The nanobody covers a largely hydrophobic surface of a LytTR family transcriptional regulator from Rhodocytophaga rosea, formed by short strands, neighbouring loops and part of a helix. Every structure and binding outcome here comes from computation rather than experiment.

Target sequence (possibly a single domain): MLCLYSEEKETFVLTHDNKTYLIDLSLDKLAEQLPASLFFRANRKFIVAATIVNSMQADTYGKLLVHLKAHPKLPPNLTISRDKAPAFRQWLKR

Starting nanobody: QVQLQESGGGLVQAGGSLRLSCAASGNILFILAMGWYRQAPGKERELVASISSDGRTDYADSVKGRFTISRDNAKNTVYLQMNSLKPEDTAVYYCAALKLIGIRGSRNPNAVKYYWGQGTQVTVSS

Structure prediction before any mutation:
């Protein structure tokens, strides 16, 4: 399982075999119930597994630009807010 | 539903080795992690080792360096190689799988569920 994302008020799971599946729960509810050791709520649209993170770099304001593994259904990168950056770094180092 | 079949338990002298296997069958889509828990008489069930679908592993401090969890994705099977066994390792070992279950049409209010094997006894004598 690579990530979960929201699109047009629907919640999807992207699996490593490039398939997407609809989930009846919101990302908010999924973030409450998914194991925090395996998944991180990156922003309002994405919950990610560590395996899709290729690299990251900080900007001068403390936000993280996270480069994702290349995939047709994923954006090339995500931005992690300044407030979440320390938690993301700690989570990824597991 | 997911069915978990354990094997490989038994009696072994201290310092010996055993390899446990756990095969998953049935509805195995969306397994997030598999692993091993153990329970000795009069004690709470504790995590021994886990391996996530992305291959990351986690171990209890008491088994680090002695136990190794691995996965064969083609067979949907996880293994626990237990080396340098001690009498303190004596327990019933349970395979567990954590699965995402909130797929559309499931009618399940929970996002995840644990599934458990029947347990296999490991006894380490001195």
């Amino acid at each position: 399982m690579l990530c979960l994302y929201s699109e047009e008020k629907e919640t999807f799971v992207l699996t490593h075999d490039n398939k997407t599946y609809l989930i009846d729960l919101s990302l908010d509810k999924l973030a409450e119930q998914l194991p925090a050791s395996l998944f991180f709520r990156a922003n309002r649209k994405f919950i990610v597994a560590a395996t899709i993170v290729n690299s990251m770099q900080a900007d001068t304001y403390g936000k993280l630009l996270v480069h994702l593994k290349a995939h047709p259904k994923l954006p090339p990168n995500l931005t992690i807010s300044r407030d979440k950056a320390p938690a993301f770094r700690q989570w990824l180092k597991r | 539903q997911v069915q978990l079949q354990e094997s490989g338990g038994g009696l072994v002298q201290a310092g010996g080795s055993l390899r446990l296997s756990c095969a998953a069958s049935g509805n195995i889509l969306f397994i997030l992690a598999m692993g091993w828990y153990r329970q000795a008489p009069g004690k709470e069930r504790e995590l021994v080792a886990s391996i996530s679908s992305d291959g990351r592993t986690d171990y209890a401090d008491s088994v680090k360096g002695r136990f190794t969890i691995s996965r064969d994705n083609a067979k949907n099977t996880v293994y626990l190689q237990m080396n340098s066994l001690k009498p303190e390792d004596t327990a019933v070992y349970y395979c567990a799988a954590l699965k995402l279950i909130g797929i559309r049409g499931s009618r399940n209010p929970n996002a995840v569920k644990y599934y458990w094997g029947q347990g296999t006894q490991v006894t380490v004598s001195s």

Numbering is sequential along each chain, with no antibody scheme. All mutations are in the nanobody, and each round is compared with the reference, the best design so far.

At the start, CDR1 lies against target Met1, Thr15, Tyr21 and Phe39, while CDR2 reaches target Leu38, Thr51 and Arg94. CDR3 follows target Leu22 to Asp24 and also meets Gln33 and Pro35.

## Round 1: G102N and I103F

G102N and I103F, both in CDR3, leave predicted binding about the same. Gly102 makes a backbone hydrogen bond with target Asp24, whereas Asn102 bonds to the backbone of Asp24 and Leu25 and touches Ile23 and Leu25. Phe103 keeps the contact with target Ile23 and adds Tyr21. The extra contacts bring no clear gain, and the starting design remains the reference.

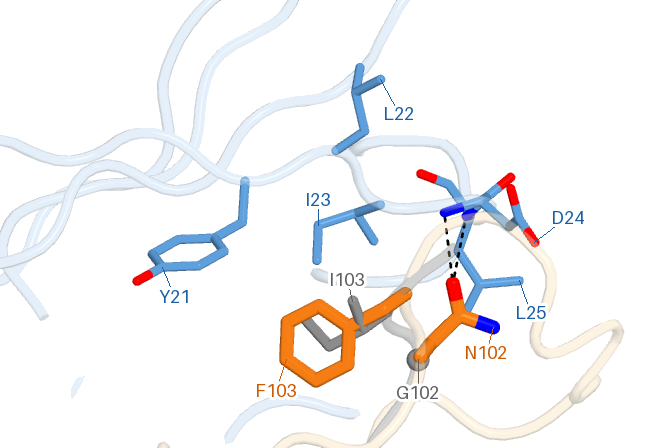
G102N and I103F beside target Tyr21 to Leu25, with old side chains gray, new ones orange and target residues blue. Throughout, dashed lines are the polar contacts of just the one model drawn; the text counts only contacts that most of the models share.

## Round 2: F30Y and L32F

With F30Y and L32F in CDR1, the nanobody is predicted to bind worse. In the reference, Phe30 rests on target Thr15 and Tyr21, and Leu32 on Met1 and Phe39. The variant cannot be placed reliably, so its contacts are unknown. Added bulk may crowd this surface, and neither mutation is kept.

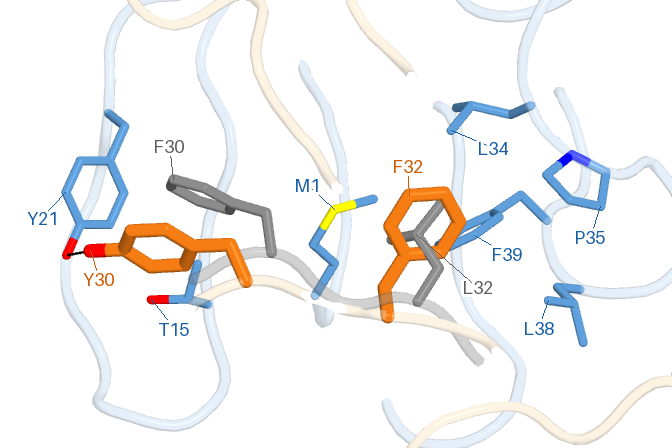
F30Y and L32F near target Met1, Thr15, Tyr21 and Phe39.

## Round 3: N110H

N110H in CDR3 makes no appreciable difference to predicted binding. Asparagine and histidine both only graze target Leu25 and Gln33, suggesting a peripheral position. The reference is unchanged.

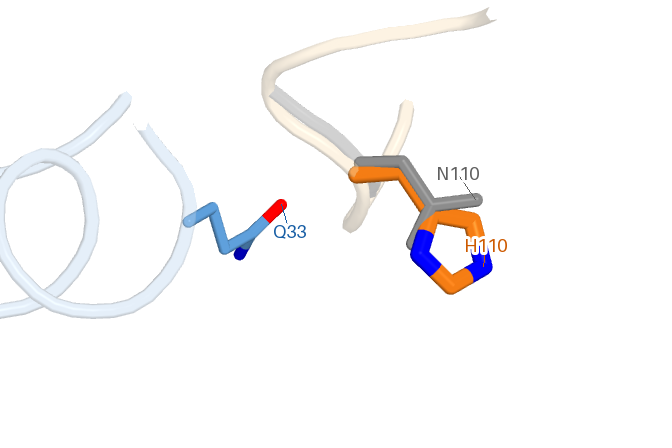
N110H beside target Gln33.

## Round 4: F30L and L100F

Together, F30L in CDR1 and L100F in CDR3 are predicted to stabilize the complex. Binder Leu30 keeps target Thr15 and trades Tyr21 for Met1. Phe100 retains target Met1 and Ile23 and extends to Leu4, Leu30 and Leu34, a nonpolar cluster suited to an aromatic ring.

Binder Leu32 also gains target Pro35 and Ile103 gains Tyr21, although Gly102 loses its backbone bond to Asp24. Fuller hydrophobic burial may explain the gain, but the credit belongs to the pair. This design becomes the reference.

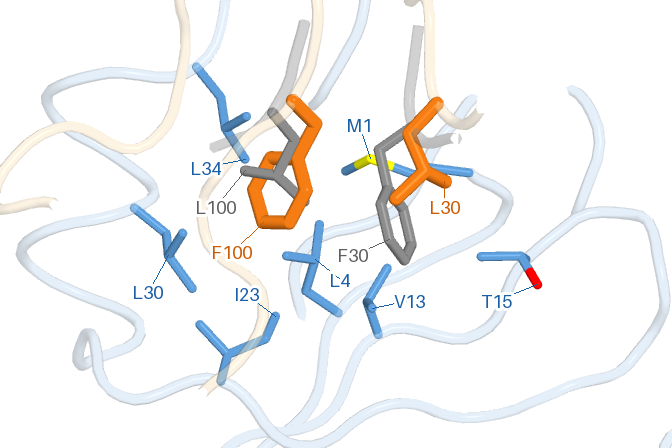
F30L and L100F among target Met1, Leu4, Thr15, Ile23, Leu30 and Leu34.

## Round 5: L32A and A33G

Predicted binding is much weaker with L32A and A33G in CDR1. Leu32 spans target Met1, Pro35 and Phe39, while alanine reaches only Phe39. Ala33 has no lasting target contact, and Gly33 merely brushes Leu38.

Binder Phe100 also loses target Ile23, and Ile103 loses Tyr21. New hydrogen bonds from CDR2 to target Met1 and Thr51 apparently cannot offset the lost packing, and glycine may loosen the loop. Both mutations are dropped.

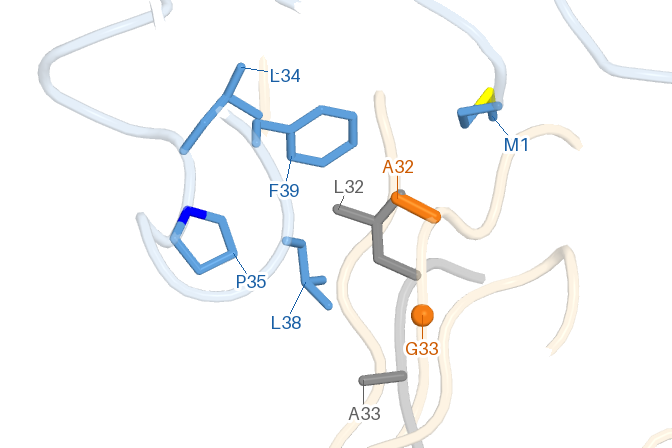
L32A and A33G near target Met1, Pro35, Leu38 and Phe39.

## Round 6: N108E and A111L

The CDR3 pair N108E and A111L is expected to hurt considerably. Asn108 skims target Leu25, whereas Glu108 finds no consistent partner. Leu111 touches target Leu25, Leu30 and Gln33 but lacks the backbone hydrogen bond that Ala111 makes to Gln33.

Binder Ser52, Leu98 and Phe100 lose target Leu38, Pro35 and Leu4, respectively. This suggests a shift in how the nanobody sits, possibly from the larger side chain. The reference stays.

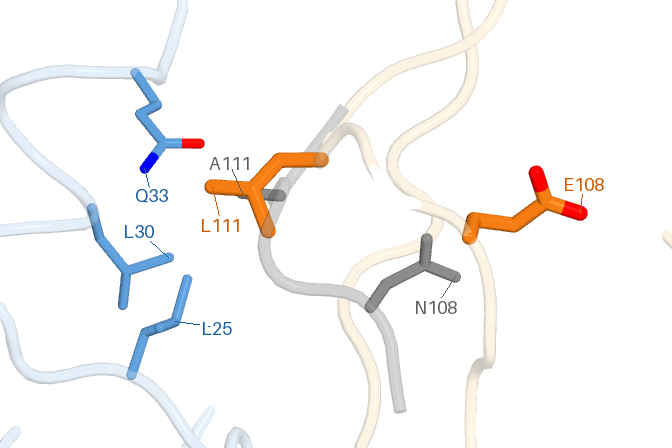
N108E and A111L near target Leu25, Leu30 and Gln33.

## Round 7: F100L and I103V

F100L and I103V in CDR3 are predicted to destabilize the complex. Leu100 touches only target Val13, giving up the cluster around Phe100, and residue 103 moves from target Tyr21 to Ile23. Binder Leu29 and Leu30 pick up Tyr21, but Leu32 loses Pro35. Shortening both CDR3 side chains may leave too little nonpolar surface covered, and the pair is set aside.

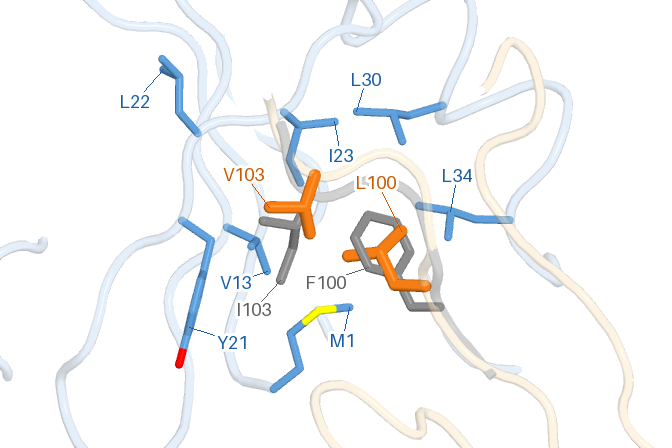
F100L and I103V near target Met1, Val13, Tyr21, Ile23 and Leu34.

## Round 8: N110H

On the current reference, N110H again leaves predicted binding essentially level. Either CDR3 side chain makes only glancing contact with target Leu25 and Gln33. Binder Leu32 loses target Pro35 and Arg56 loses its bond to the Ser37 backbone, at no evident cost. Asn110 is retained.

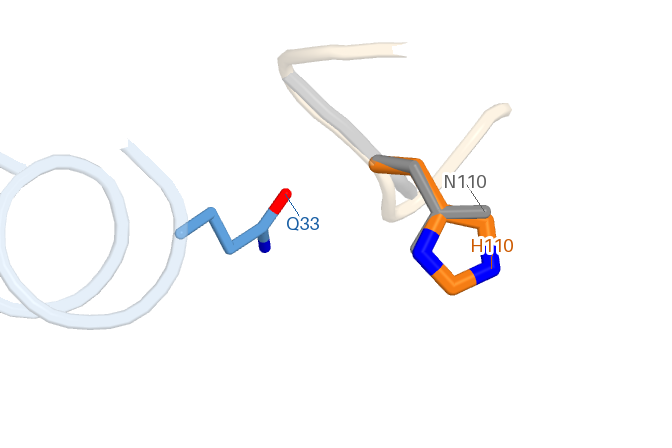
N110H next to target Gln33.

## Round 9: R56S and R104K

Combining R56S in CDR2 with R104K in CDR3 gives weaker predicted binding. Arg56 hydrogen-bonds to the backbone of target Ser37 and Trp91 and lies against the like-charged Arg94. Serine avoids that repulsion but makes no stable contact.

Lys104 preserves the arginine's packing and backbone bond with target Leu22, and also touches Asp24. The lost reach at position 56 is thus a plausible cause, though it is not isolated. Both arginines stay.

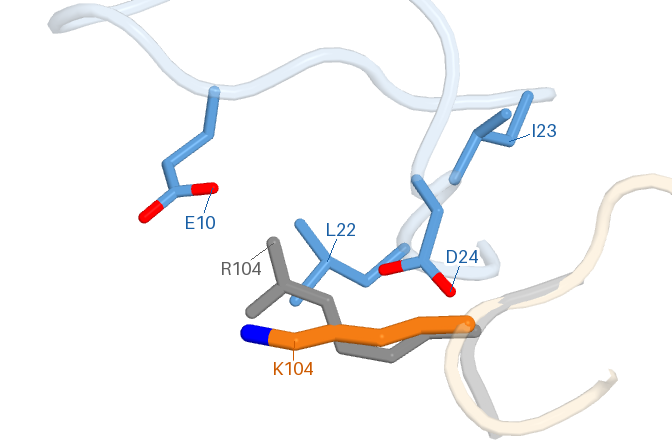
R104K beside target Glu10, Leu22, Ile23 and Asp24.

## Round 10: S53F

With S53F alone, in CDR2, the nanobody is predicted to bind better. Ser53 has no regular partner, while Phe53 settles against target Met1, Leu38, Phe39 and Ala49. The ring probably buries a hydrophobic patch that the small, polar serine cannot cover. This single mutation accounts for the gain and joins the reference.

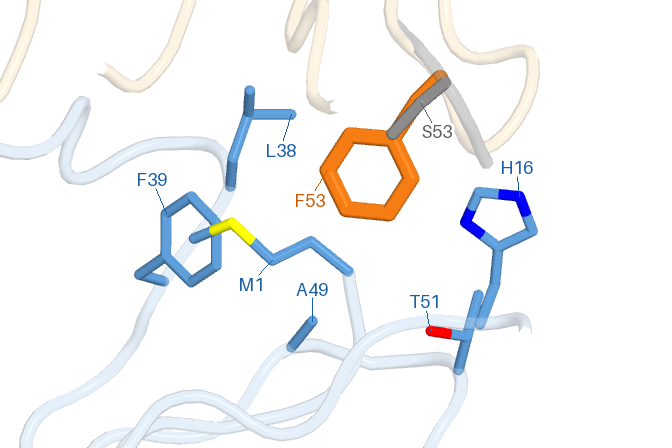
S53F among target Met1, Leu38, Phe39 and Ala49.

## Round 11: F100L and G102L

F100L and G102L in CDR3 are expected to help. Leu100 again exchanges the broad phenylalanine contact for target Val13 alone. Where Gly102 only skirts target Leu22 to Asp24, Leu102 lies against Val13 and Tyr21.

Binder Leu29 gains target Tyr21, binder Leu30 gains Val13, and Ile103 forms a backbone bond with Asp24. These apparently outweigh the losses, which include Leu32's contact with target Met1, Ile103's with Tyr21, and Arg104's salt bridge to Glu10.

F100L also appears in round 7, with the opposite result, so its value likely depends on its neighbours. Here the leucines of CDR1 and CDR3 seem to form a shared hydrophobic cluster. Both mutations enter the reference.

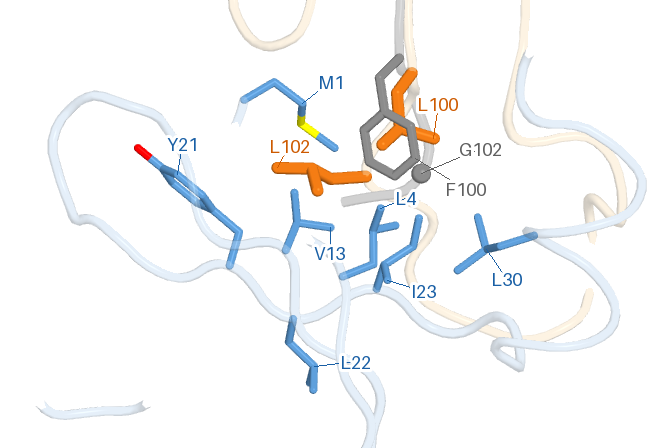
F100L and G102L near target Leu4, Val13, Tyr21 and Ile23.

## Round 12: F53W and L100S

F53W in CDR2 and L100S in CDR3 are predicted to destabilize the complex severely. The reference has Phe53 on target Leu38, Phe39 and Ala49, and Leu100 on Val13, but the variant yields no dependable arrangement. Tryptophan may be too large, or serine too small and polar. Neither is adopted.

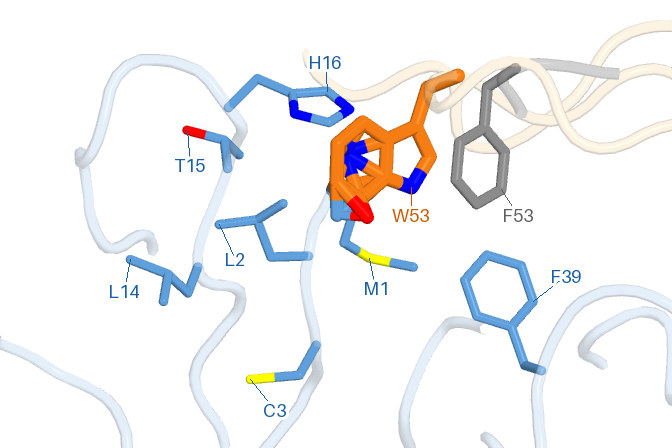
F53W near target Met1, Thr15, His16 and Phe39.

## Round 13: L30S and L102V

The nanobody is predicted to bind far worse with L30S in CDR1 and L102V in CDR3. Binder Leu30 covers target Val13 and Thr15, while serine holds on to neither. Val102 leaves target Val13 and Tyr21 for Ile23, Asp24 and Leu25.

Further away, binder Phe53 loses target Leu38 and Phe39, and Leu32 loses Pro35. Dismantling the cluster around Val13 appears to unsettle the wider interface, so the reference stands.

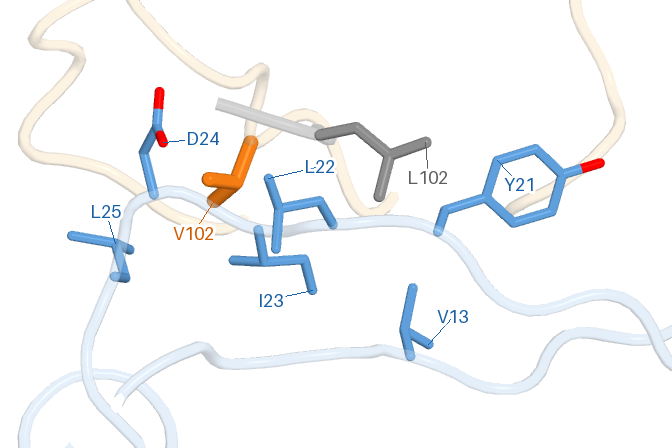
L102V near target Val13 and Tyr21 to Leu25.

## Round 14: L32R and R104Y

L32R in CDR1 with R104Y in CDR3 is expected to hurt badly. Leu32 sits on target Pro35 and Phe39, and Arg104 lies along Leu22 and forms a salt bridge with Asp24. The variant's position is too uncertain to assign contacts. Placing charge on a nonpolar patch and removing the salt bridge could each contribute, and both mutations are discarded.

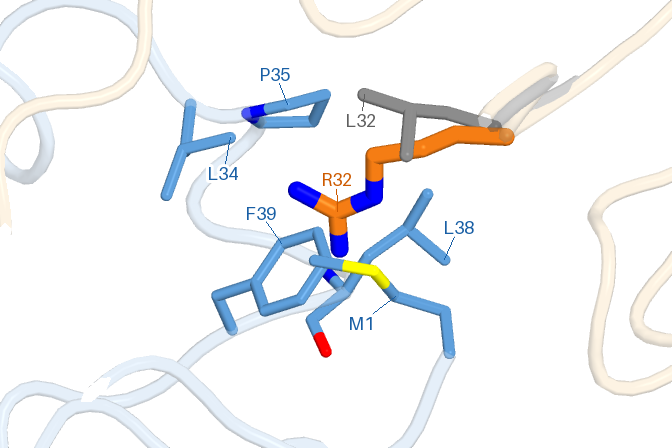
L32R, overlaid on the reference pose, near target Pro35, Leu38 and Phe39.

## Round 15: L100K and N110F

For L100K and N110F in CDR3, predicted binding is far weaker. Leu100 contacts target Val13 and Asn110 only brushes Gln33, while the variant has no trustworthy placement. Lysine's charge in hydrophobic surroundings is the likelier cause, although a bulky ring at 110 may also interfere. The reference is kept.

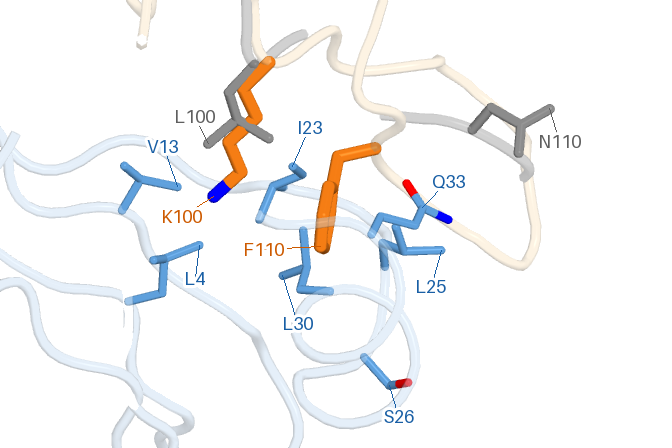
L100K and N110F, overlaid on the reference pose, near target Val13, Ile23, Leu25 and Gln33.

## Round 16: L32W and R56T

L32W in CDR1 and R56T in CDR2 are predicted to destabilize the complex greatly. They replace the leucine on target Pro35 and Phe39 and the arginine bonded to the Ser37 backbone, and no convincing bound structure emerges. Tryptophan may overfill the space, and threonine is probably too short to make that bond. Neither is carried forward.

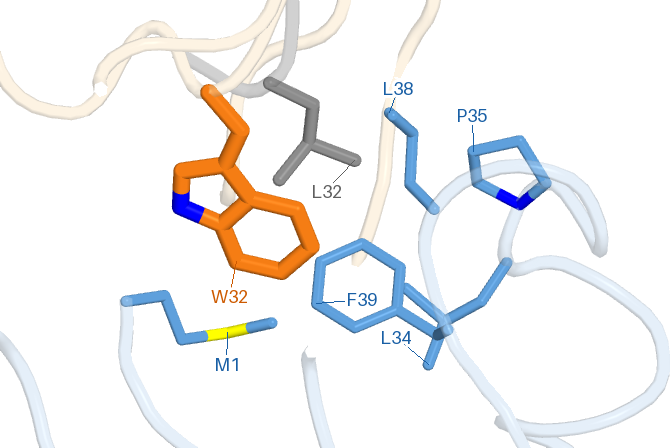
L32W near target Met1, Pro35, Leu38 and Phe39.

## The resulting design

The best design is the reference from round 11, which carries F30L, S53F and G102L, with position 100 back at its original leucine. Its interface is modelled with confidence, and it is predicted to bind far better than the start.

Final nanobody: QVQLQESGGGLVQAGGSLRLSCAASGNILLILAMGWYRQAPGKERELVASISFDGRTDYADSVKGRFTISRDNAKNTVYLQMNSLKPEDTAVYYCAALKLILIRGSRNPNAVKYYWGQGTQVTVSS

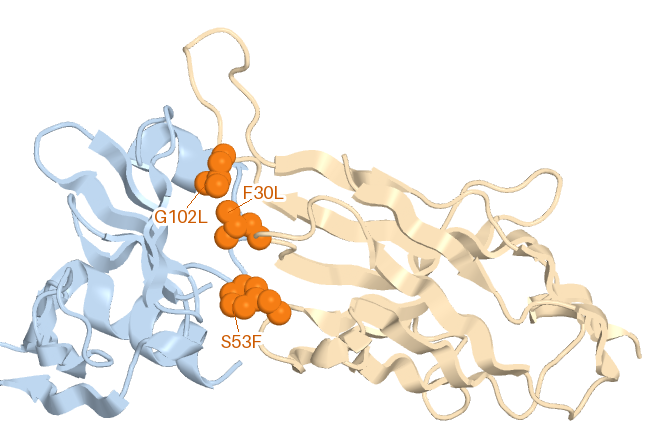
The final complex, with the target pale blue, the nanobody pale orange and side chains that differ from the start as orange spheres.

## What this target wants

The predictions favor nonpolar coverage of two patches. Around target Val13, Thr15 and Tyr21, they favor leucines at binder positions 30, 100 and 102, supported by Leu29. Phenylalanine also serves at 100 when 102 is glycine. Around target Pro35, Leu38, Phe39 and Ala49, they favor Leu32 and Phe53, the only mutation shown to improve predicted binding by itself.

Polar contacts complete the modelled interface. Binder Arg104 pairs with target Asp24, which also bonds to the backbone of Ile103 and Gly105. The backbones of binder Pro109 and Ala111 hold target Gln33, and Arg56 reaches the Ser37 backbone despite the nearby Arg94. Position 110 accepts asparagine or histidine equally.

The predictions disfavor designs that shrink, enlarge or charge Leu32, put polar side chains at 30 or 100, shorten Arg56, or add bulk at 53 beyond phenylalanine or at 111 beyond alanine. All of these cautions come from paired mutations, so no single substitution can take the whole blame.